Substitutions in a minibinder against a DUF971 domain-containing protein

The target is a DUF971 domain-containing protein from the Terrabacteria group, possibly one domain of a longer chain. The site lies mainly along its beta strands and the neighboring loops. All structures and binding outcomes here are computed, not measured.

Target sequence: MSPISEIVNPIGVELDETARVMRIRWDDGHLGEWRWTDLRRACPCALCAGEGNLPGVVTLETYLTPEQTTMERVKWIGRYALAPIWADGHDTGLFTYLRLREICQCAEHLPSTDDA

Starting binder, 63 residues: GSRRAYMFSVKDKNGNKYFFPVYRDESKSDEEVKEEFAEEFSDLIEEYDLEFEADFEDFDAEQ

Modelled complex:
């Protein structure tokens, strides 16, 4: 049962231009972190990830240009997701807050042995 | 009234960008909300040489 944790919302998003990461401070106190390149490869949109019997154009072997992996800003989608806006103009990848928490690279995520 | 959602953004002197989703009562004007945010963060904005900006678009339409 996790009714309160299902409404976890970002209270702030940082785009670190030097480290090329996105950081999110969540309203439950967690600080999440994601490398921009990892987020672009995880883009869930139909073009990048594929849909039905059409394969996506972003695979493990796909070279991604600097423009494809530079995050310029974010757009909030309702109260449940955000969409990165990339320098190449791509903005169709909708990352739910739940998904972002699942793929978080923060220190709290790494030492999950406490919760295991 | 219905909720209005704002994206407030600031930029530090190193070019890093920070975005804040803010929800406010519809009875307040956009300018009133901007002034409240600027006053709330005024010391930080001045001390850290931040650029303040407000954006009213996009994620209200997605609710």
């Amino acid at each position: 049962m996790s009714p309160i944790s299902e409404i976890v919302n970002p209270i702030g998003v940082e785009l670190d231009e030097t480290a090329r990461v996105m950081r999110i401070r969540w309203d439950d106190g967690h600080l999440g972190e994601w490398r921009w390149t990892d987020l672009r490869r995880a883009c869930p949109c139909a073009l990048c990830a594929g849909e039905g019997n059409l394969p996506g154009v972003v695979t493990l072997e796909t070279y991604l240009t600097p423009e494809q992996t530079t995050m310029e800003r974010v757009k909030w989608i309702g109260r449940y997701a955000l969409a990165p806006i990339w320098a190449d103009g791509h903005d169709t990848g909708l990352f739910t807050y739940l998904r972002l928490r699942e793929i978080c690279q923060c220190a709290e995520h790494l030492p999950s042995t406490d919760d295991a | 009234g219905s909720r209005r959602a704002y994206m407030f953004s600031v930029k530090d002197k190193n070019g890093n960008k920070y975005f804040f989703p803010v929800y406010r009562d519809e009875s307040k004007s956009d300018e009133e909300v901007k002034e409240e945010f600027a006053e709330e963060f005024s010391d930080l904005i001045e001390e850290y040489d931040l650029e303040f900006e407000a954006d009213f678009e996009d994620f209200d339409a997605e609710q």

The starting binder has no reliable modelled position on the target. Each mutant is built on the current lead, the best design so far, and compared with it.

1. Met7 to Gln, in the binder's first strand, improves predicted affinity and becomes the current lead. The binder now takes a defined position, with Gln7 hydrogen bonding to the backbone of target Val74 and Trp76 and resting against Trp76. Glutamine keeps roughly methionine's reach but adds an amide, which probably suits these exposed backbone groups.

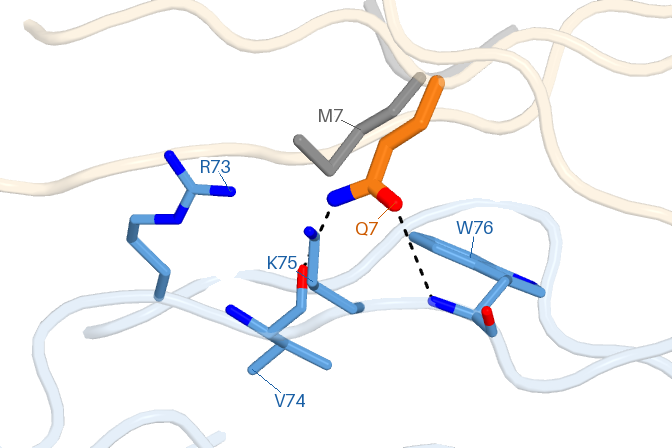
Met7 to Gln beside target Arg73, Val74, Lys75 and Trp76, with the old side chain gray, the new one orange and target residues blue. These views use one predicted model apiece and draw its polar contacts as dashes; the description keeps to bonds found in a majority of the models.

2. Tyr18 to Trp with Phe41 to Gln is neither a gain nor a loss in predicted binding, so the lead stays. In the second strand, the larger ring keeps tyrosine's contact with target Glu14 and also reaches Arg25. In the helix, Gln41 only grazes target Ile11. Binder Asp55 loses its salt bridge to target Arg73, so gains and losses may cancel.

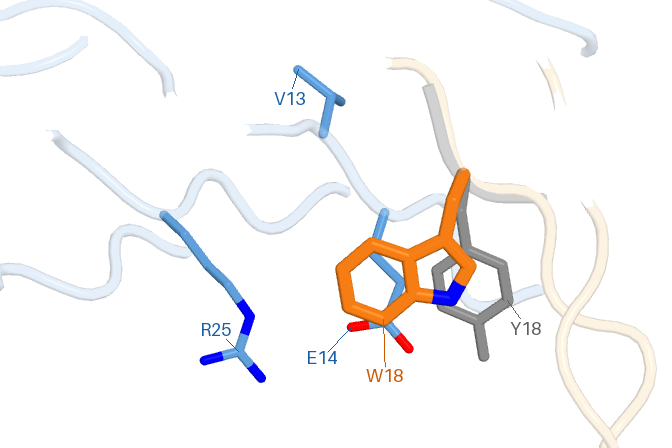
Tyr18 to Trp near target Val13, Glu14 and Arg25.

3. Tyr48 to His leaves modelled target engagement comparable to the lead's and is not kept. Neither ring makes lasting contact with the target from this helix position. Binder Arg3 picks up a backbone hydrogen bond to target Arg79, without apparent benefit.

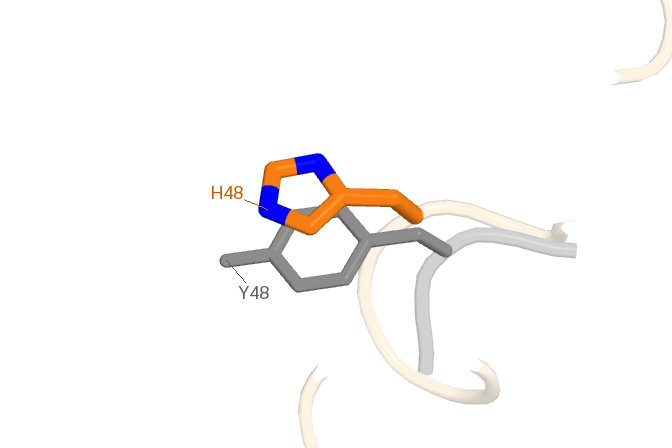
Tyr48 to His, with no target residue close enough to draw.

4. Lys17 to Pro with Glu62 to Asn seems to hurt predicted binding badly. The binder no longer settles on the target. In the lead, Lys17 of the second strand pairs backbone to backbone with target Leu15 and hydrogen bonds to the backbone of target Glu72, while loop residue Glu62 has no steady partner. That makes proline the likelier culprit.

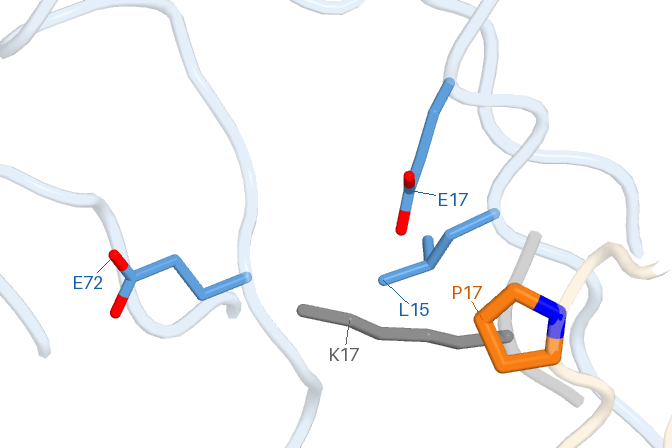
Lys17 to Pro near target Leu15, Glu17 and Glu72.

5. With Lys17 to Pro alone, the predicted grip loosens sharply, so this substitution is enough to cause the collapse. Proline has no backbone NH to donate and fits poorly within a strand, which plausibly breaks the pairing with target Leu15.

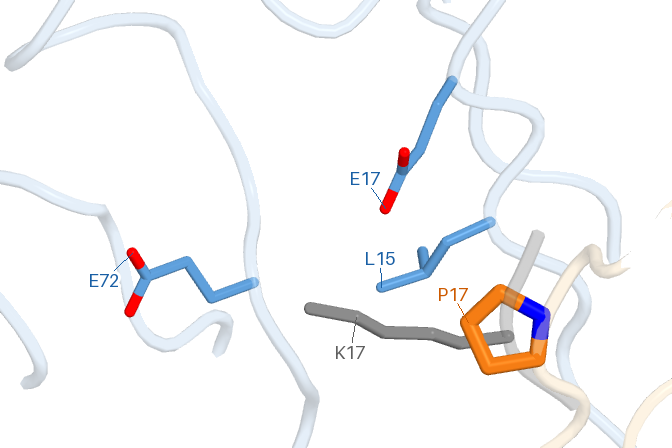
Lys17 to Pro on its own, beside target Leu15, Glu17 and Glu72.

6. Asn16 to Lys is equivalent to the current lead in predicted binding and is set aside. This second-strand residue trades a hydrogen bond to the backbone of target Glu17 for salt bridges with target Glu14 and Asp16. It also approaches the target's positive Arg23. Repulsion there, and the modest value of exposed salt bridges, could explain the draw.

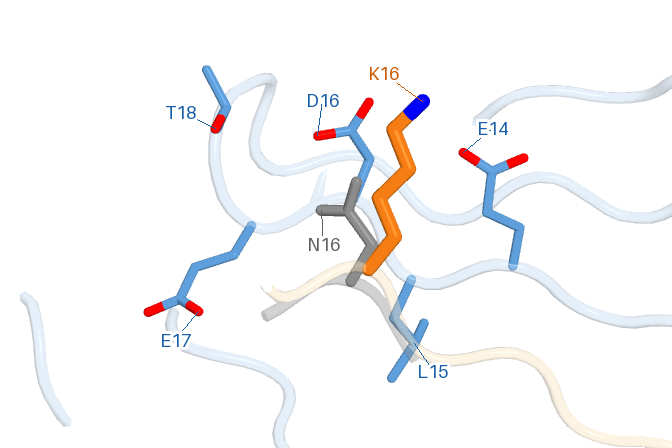
Asn16 to Lys near target Glu14, Leu15, Asp16 and Glu17.

7. Pro21 to Tyr with Glu62 to Gln severely compromises predicted affinity. Pro21, in the second strand, sits against target Ile11 and Trp76 in the lead, whereas the mutant has no dependable placement. Tyrosine may be too bulky there, though the change at the noncontacting Glu62 is not separately tested.

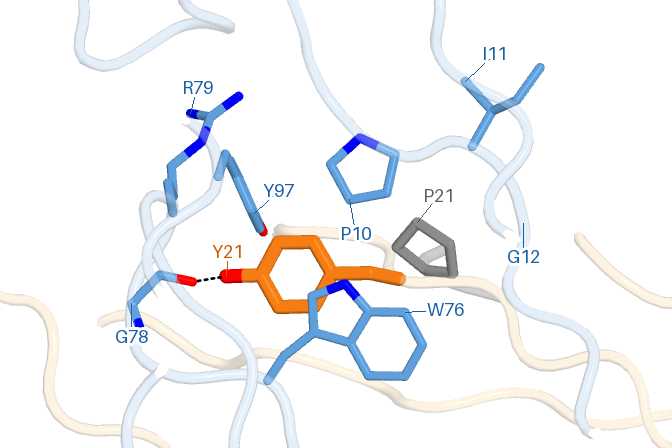
Pro21 to Tyr among target Pro10, Ile11, Gly12, Trp76 and Arg79.

8. Gln7 to Asn with Lys17 to Tyr is a large step backward in predicted binding. No convincing complex forms. Asparagine may be too short to reach the backbone of target Val74 and Trp76, and tyrosine may fit poorly where lysine reaches target Glu72. Either or both could be responsible.

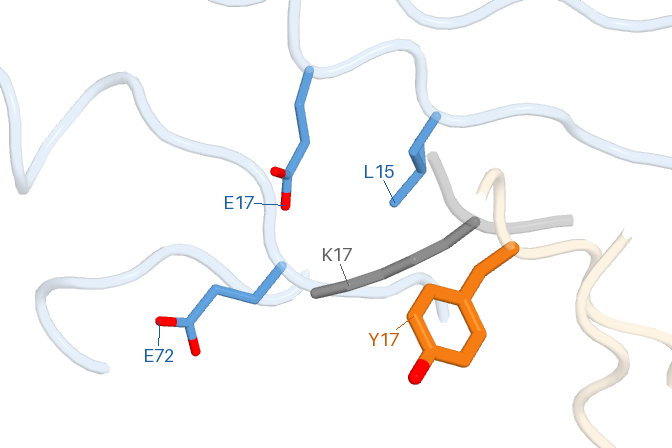
Lys17 to Tyr near target Leu15, Glu17 and Glu72.

9. Pro21 to Trp with Phe59 to Leu greatly reduces modelled engagement. Both original residues lean on target Trp76, Phe59 doing so from a loop, and the mutant's position becomes uncertain. A second large ring at 21 fits the crowding explanation, but losing the aromatic ring at 59 could also matter.

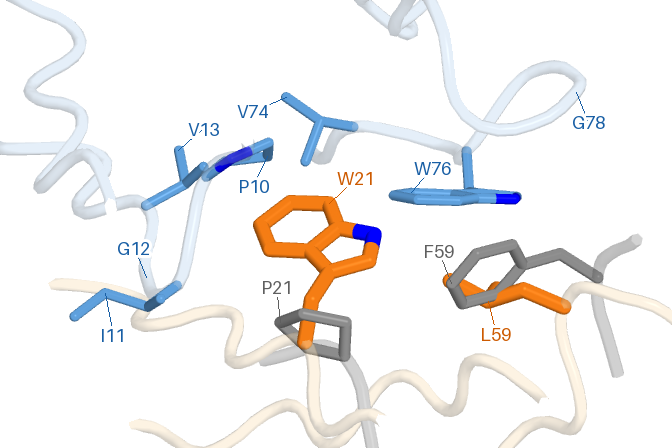
Pro21 to Trp and Phe59 to Leu around target Ile11, Gly12, Val74 and Trp76.

10. Phe20 to Trp with Glu57 to Arg seems to hurt predicted binding, and again the binder cannot be placed reliably. Phe20, in the second strand, lies over target Gly12, where a larger ring may not fit. Loop residue Glu57 forms salt bridges with target Arg73 and Lys75, so arginine would turn attraction into repulsion. The two effects cannot be separated.

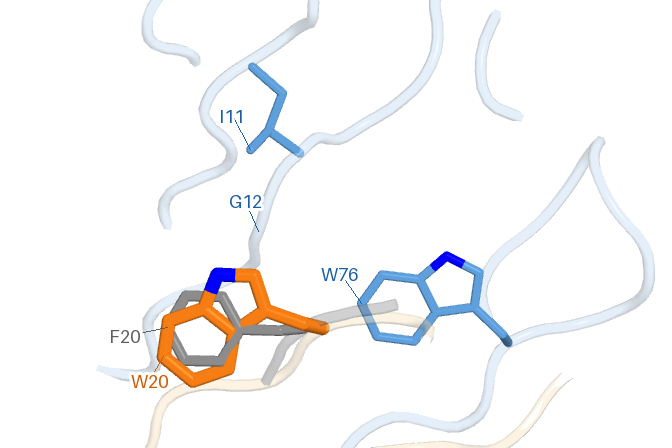
Phe20 to Trp near target Ile11, Gly12 and Trp76.

11. With Val10 to Leu and Ala38 to Lys, the predicted grip tightens, and both are carried forward. Neither the first-strand position nor the helix position steadily touches the target, before or after. Elsewhere, binder Phe19 gains contact with target Val13 and binder Arg3 a backbone hydrogen bond with target Arg79, while the Asp55 salt bridge goes. The benefit may come indirectly through the binder's fold, but the contacts do not establish that.

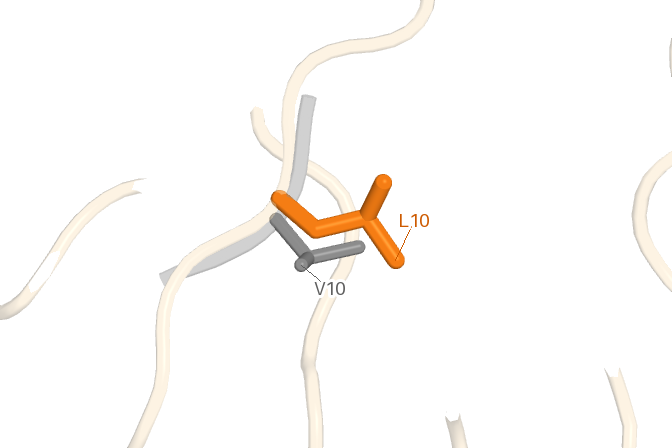
Val10 to Leu, with no target residue near enough to show.

12. Lys17 to Asn with Tyr18 to Trp matches the current lead in predicted binding and is not adopted. Asn17 loses the bond to target Glu72 but keeps the backbone pairing with target Leu15, and Trp18 stays against target Glu14. Binder Gln7 gives up its bonds to the target backbone, though it still hydrogen bonds to Trp76. At 17, the strand pairing appears to matter more than lysine's charge.

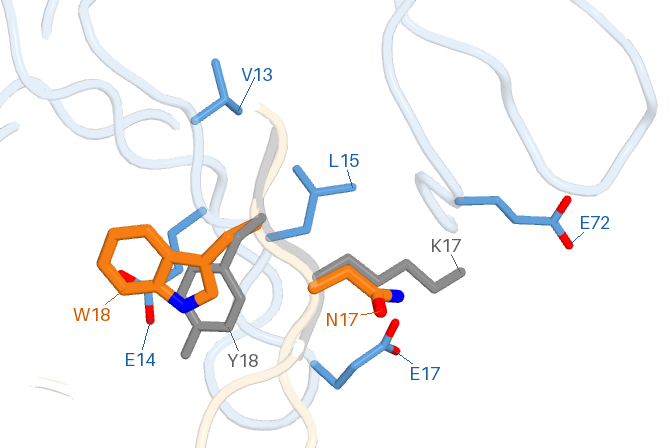
Lys17 to Asn and Tyr18 to Trp beside target Glu14, Leu15, Glu17 and Glu72.

13. Tyr18 to Trp with Ala61 to Pro improves predicted affinity, making this mutant the lead. Trp18 covers target Glu14 as tyrosine does, while Pro61 meets target Arg79 from a loop position where alanine has no steady contact. Binder Lys17 gains a salt bridge with target Glu17, and binder Asp60 loses one with target Arg79. Proline may steady the loop, and the earlier Trp18 mutants are neutral, but neither substitution is tested alone.

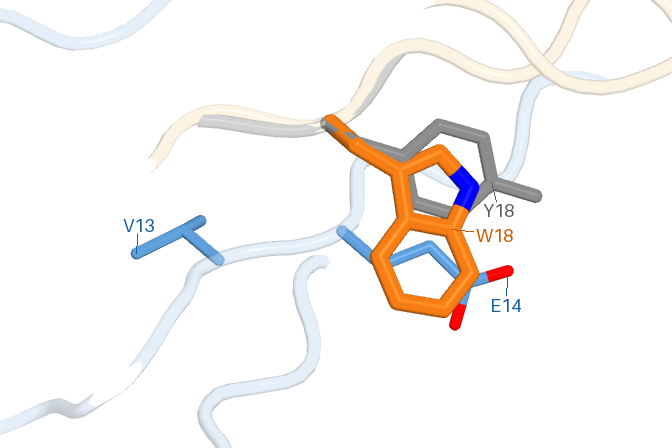
Tyr18 to Trp beside target Val13 and Glu14.

14. Tyr48 to Phe neither helps nor harms predicted binding, and the lead is unchanged. With or without the hydroxyl, this helix residue only brushes target Arg25. Together with the histidine result, that suggests a peripheral position.

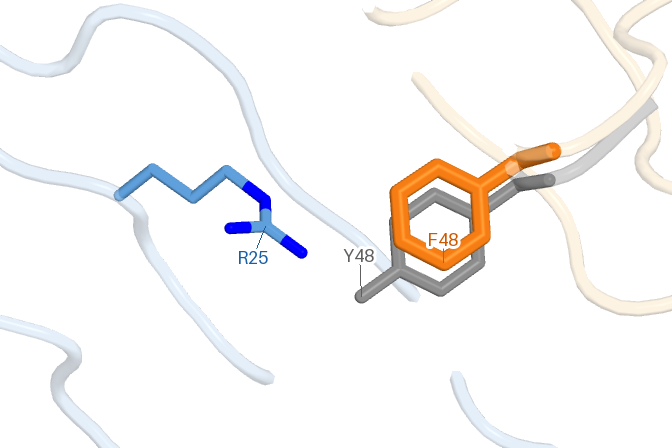
Tyr48 to Phe near target Arg25.

15. Lys17 to Arg with Phe19 to Lys leaves modelled engagement far below the lead's, with no settled binding position. Phe19, in the second strand, pairs with the backbone of target Val13 and nestles among target Leu15, Arg73, Val74 and Trp76. Putting a charge into that largely hydrophobic patch is the likelier problem, since arginine preserves the charge at 17, but this remains an inference.

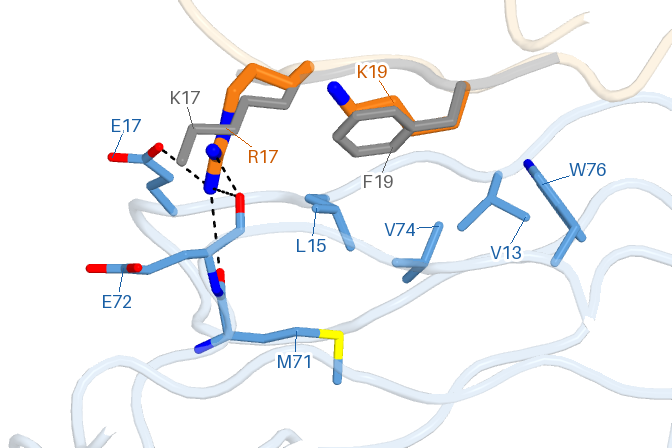
Lys17 to Arg and Phe19 to Lys among target Val13, Leu15, Glu17, Glu72, Val74 and Trp76.

16. Arg3 to Ile seems to help predicted binding and is kept. Both residues make only glancing contact with target Arg79, so the contacts do not explain the gain. Removing a positive charge near that arginine could help, as could isoleucine's preference for a strand like this one.

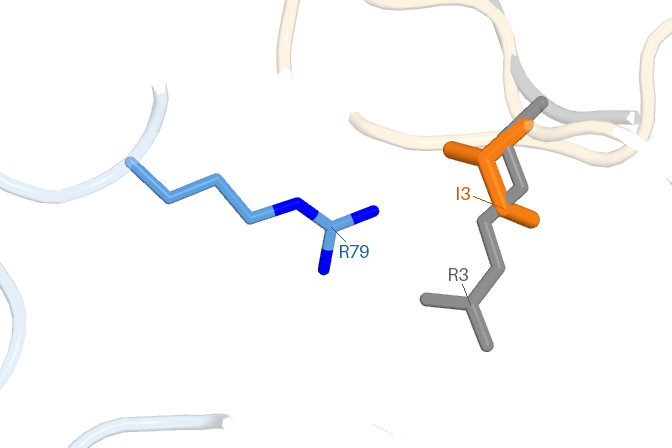
Arg3 to Ile near target Arg79.

The best design overall is mutant 16, carrying Ile3, Gln7, Leu10, Trp18, Lys38 and Pro61. It has a confidently modelled interface and is predicted to bind far better than the start.

Final binder: GSIRAYQFSLKDKNGNKWFFPVYRDESKSDEEVKEEFKEEFSDLIEEYDLEFEADFEDFDPEQ

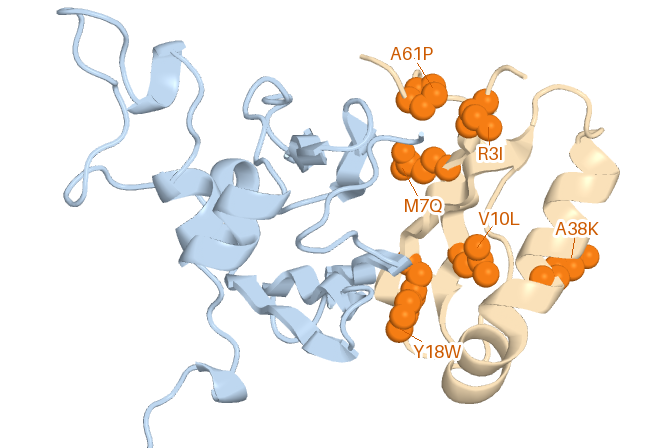
The final complex, with the target pale blue, the binder pale orange and side chains that differ from the start as orange spheres.

For this target, the predictions favor a binder strand that pairs with the target's Val13 and Leu15 through binder positions 19 and 17. Position 17 needs a backbone that can hydrogen bond, as with lysine or asparagine. The best models keep Phe19 in the hydrophobic patch, Phe20 over target Gly12 and an aromatic at 18 over target Glu14. Around target Trp76 they favor the long, polar Gln7, and retain the compact Pro21 and aromatic Phe59. Near target Arg79, uncharged Ile3 is preferred, and Pro61 belongs to a favorable pair of substitutions.

The clearest thing to avoid is proline at 17. Large rings at 21, tryptophan at 20, lysine at 19, arginine at 57, leucine at 59, asparagine at 7 and tyrosine or arginine at 17 are also suspect, although each appears only in a double mutant. Adding salt bridges at 16 or changing the ring at 48 brings no predicted gain.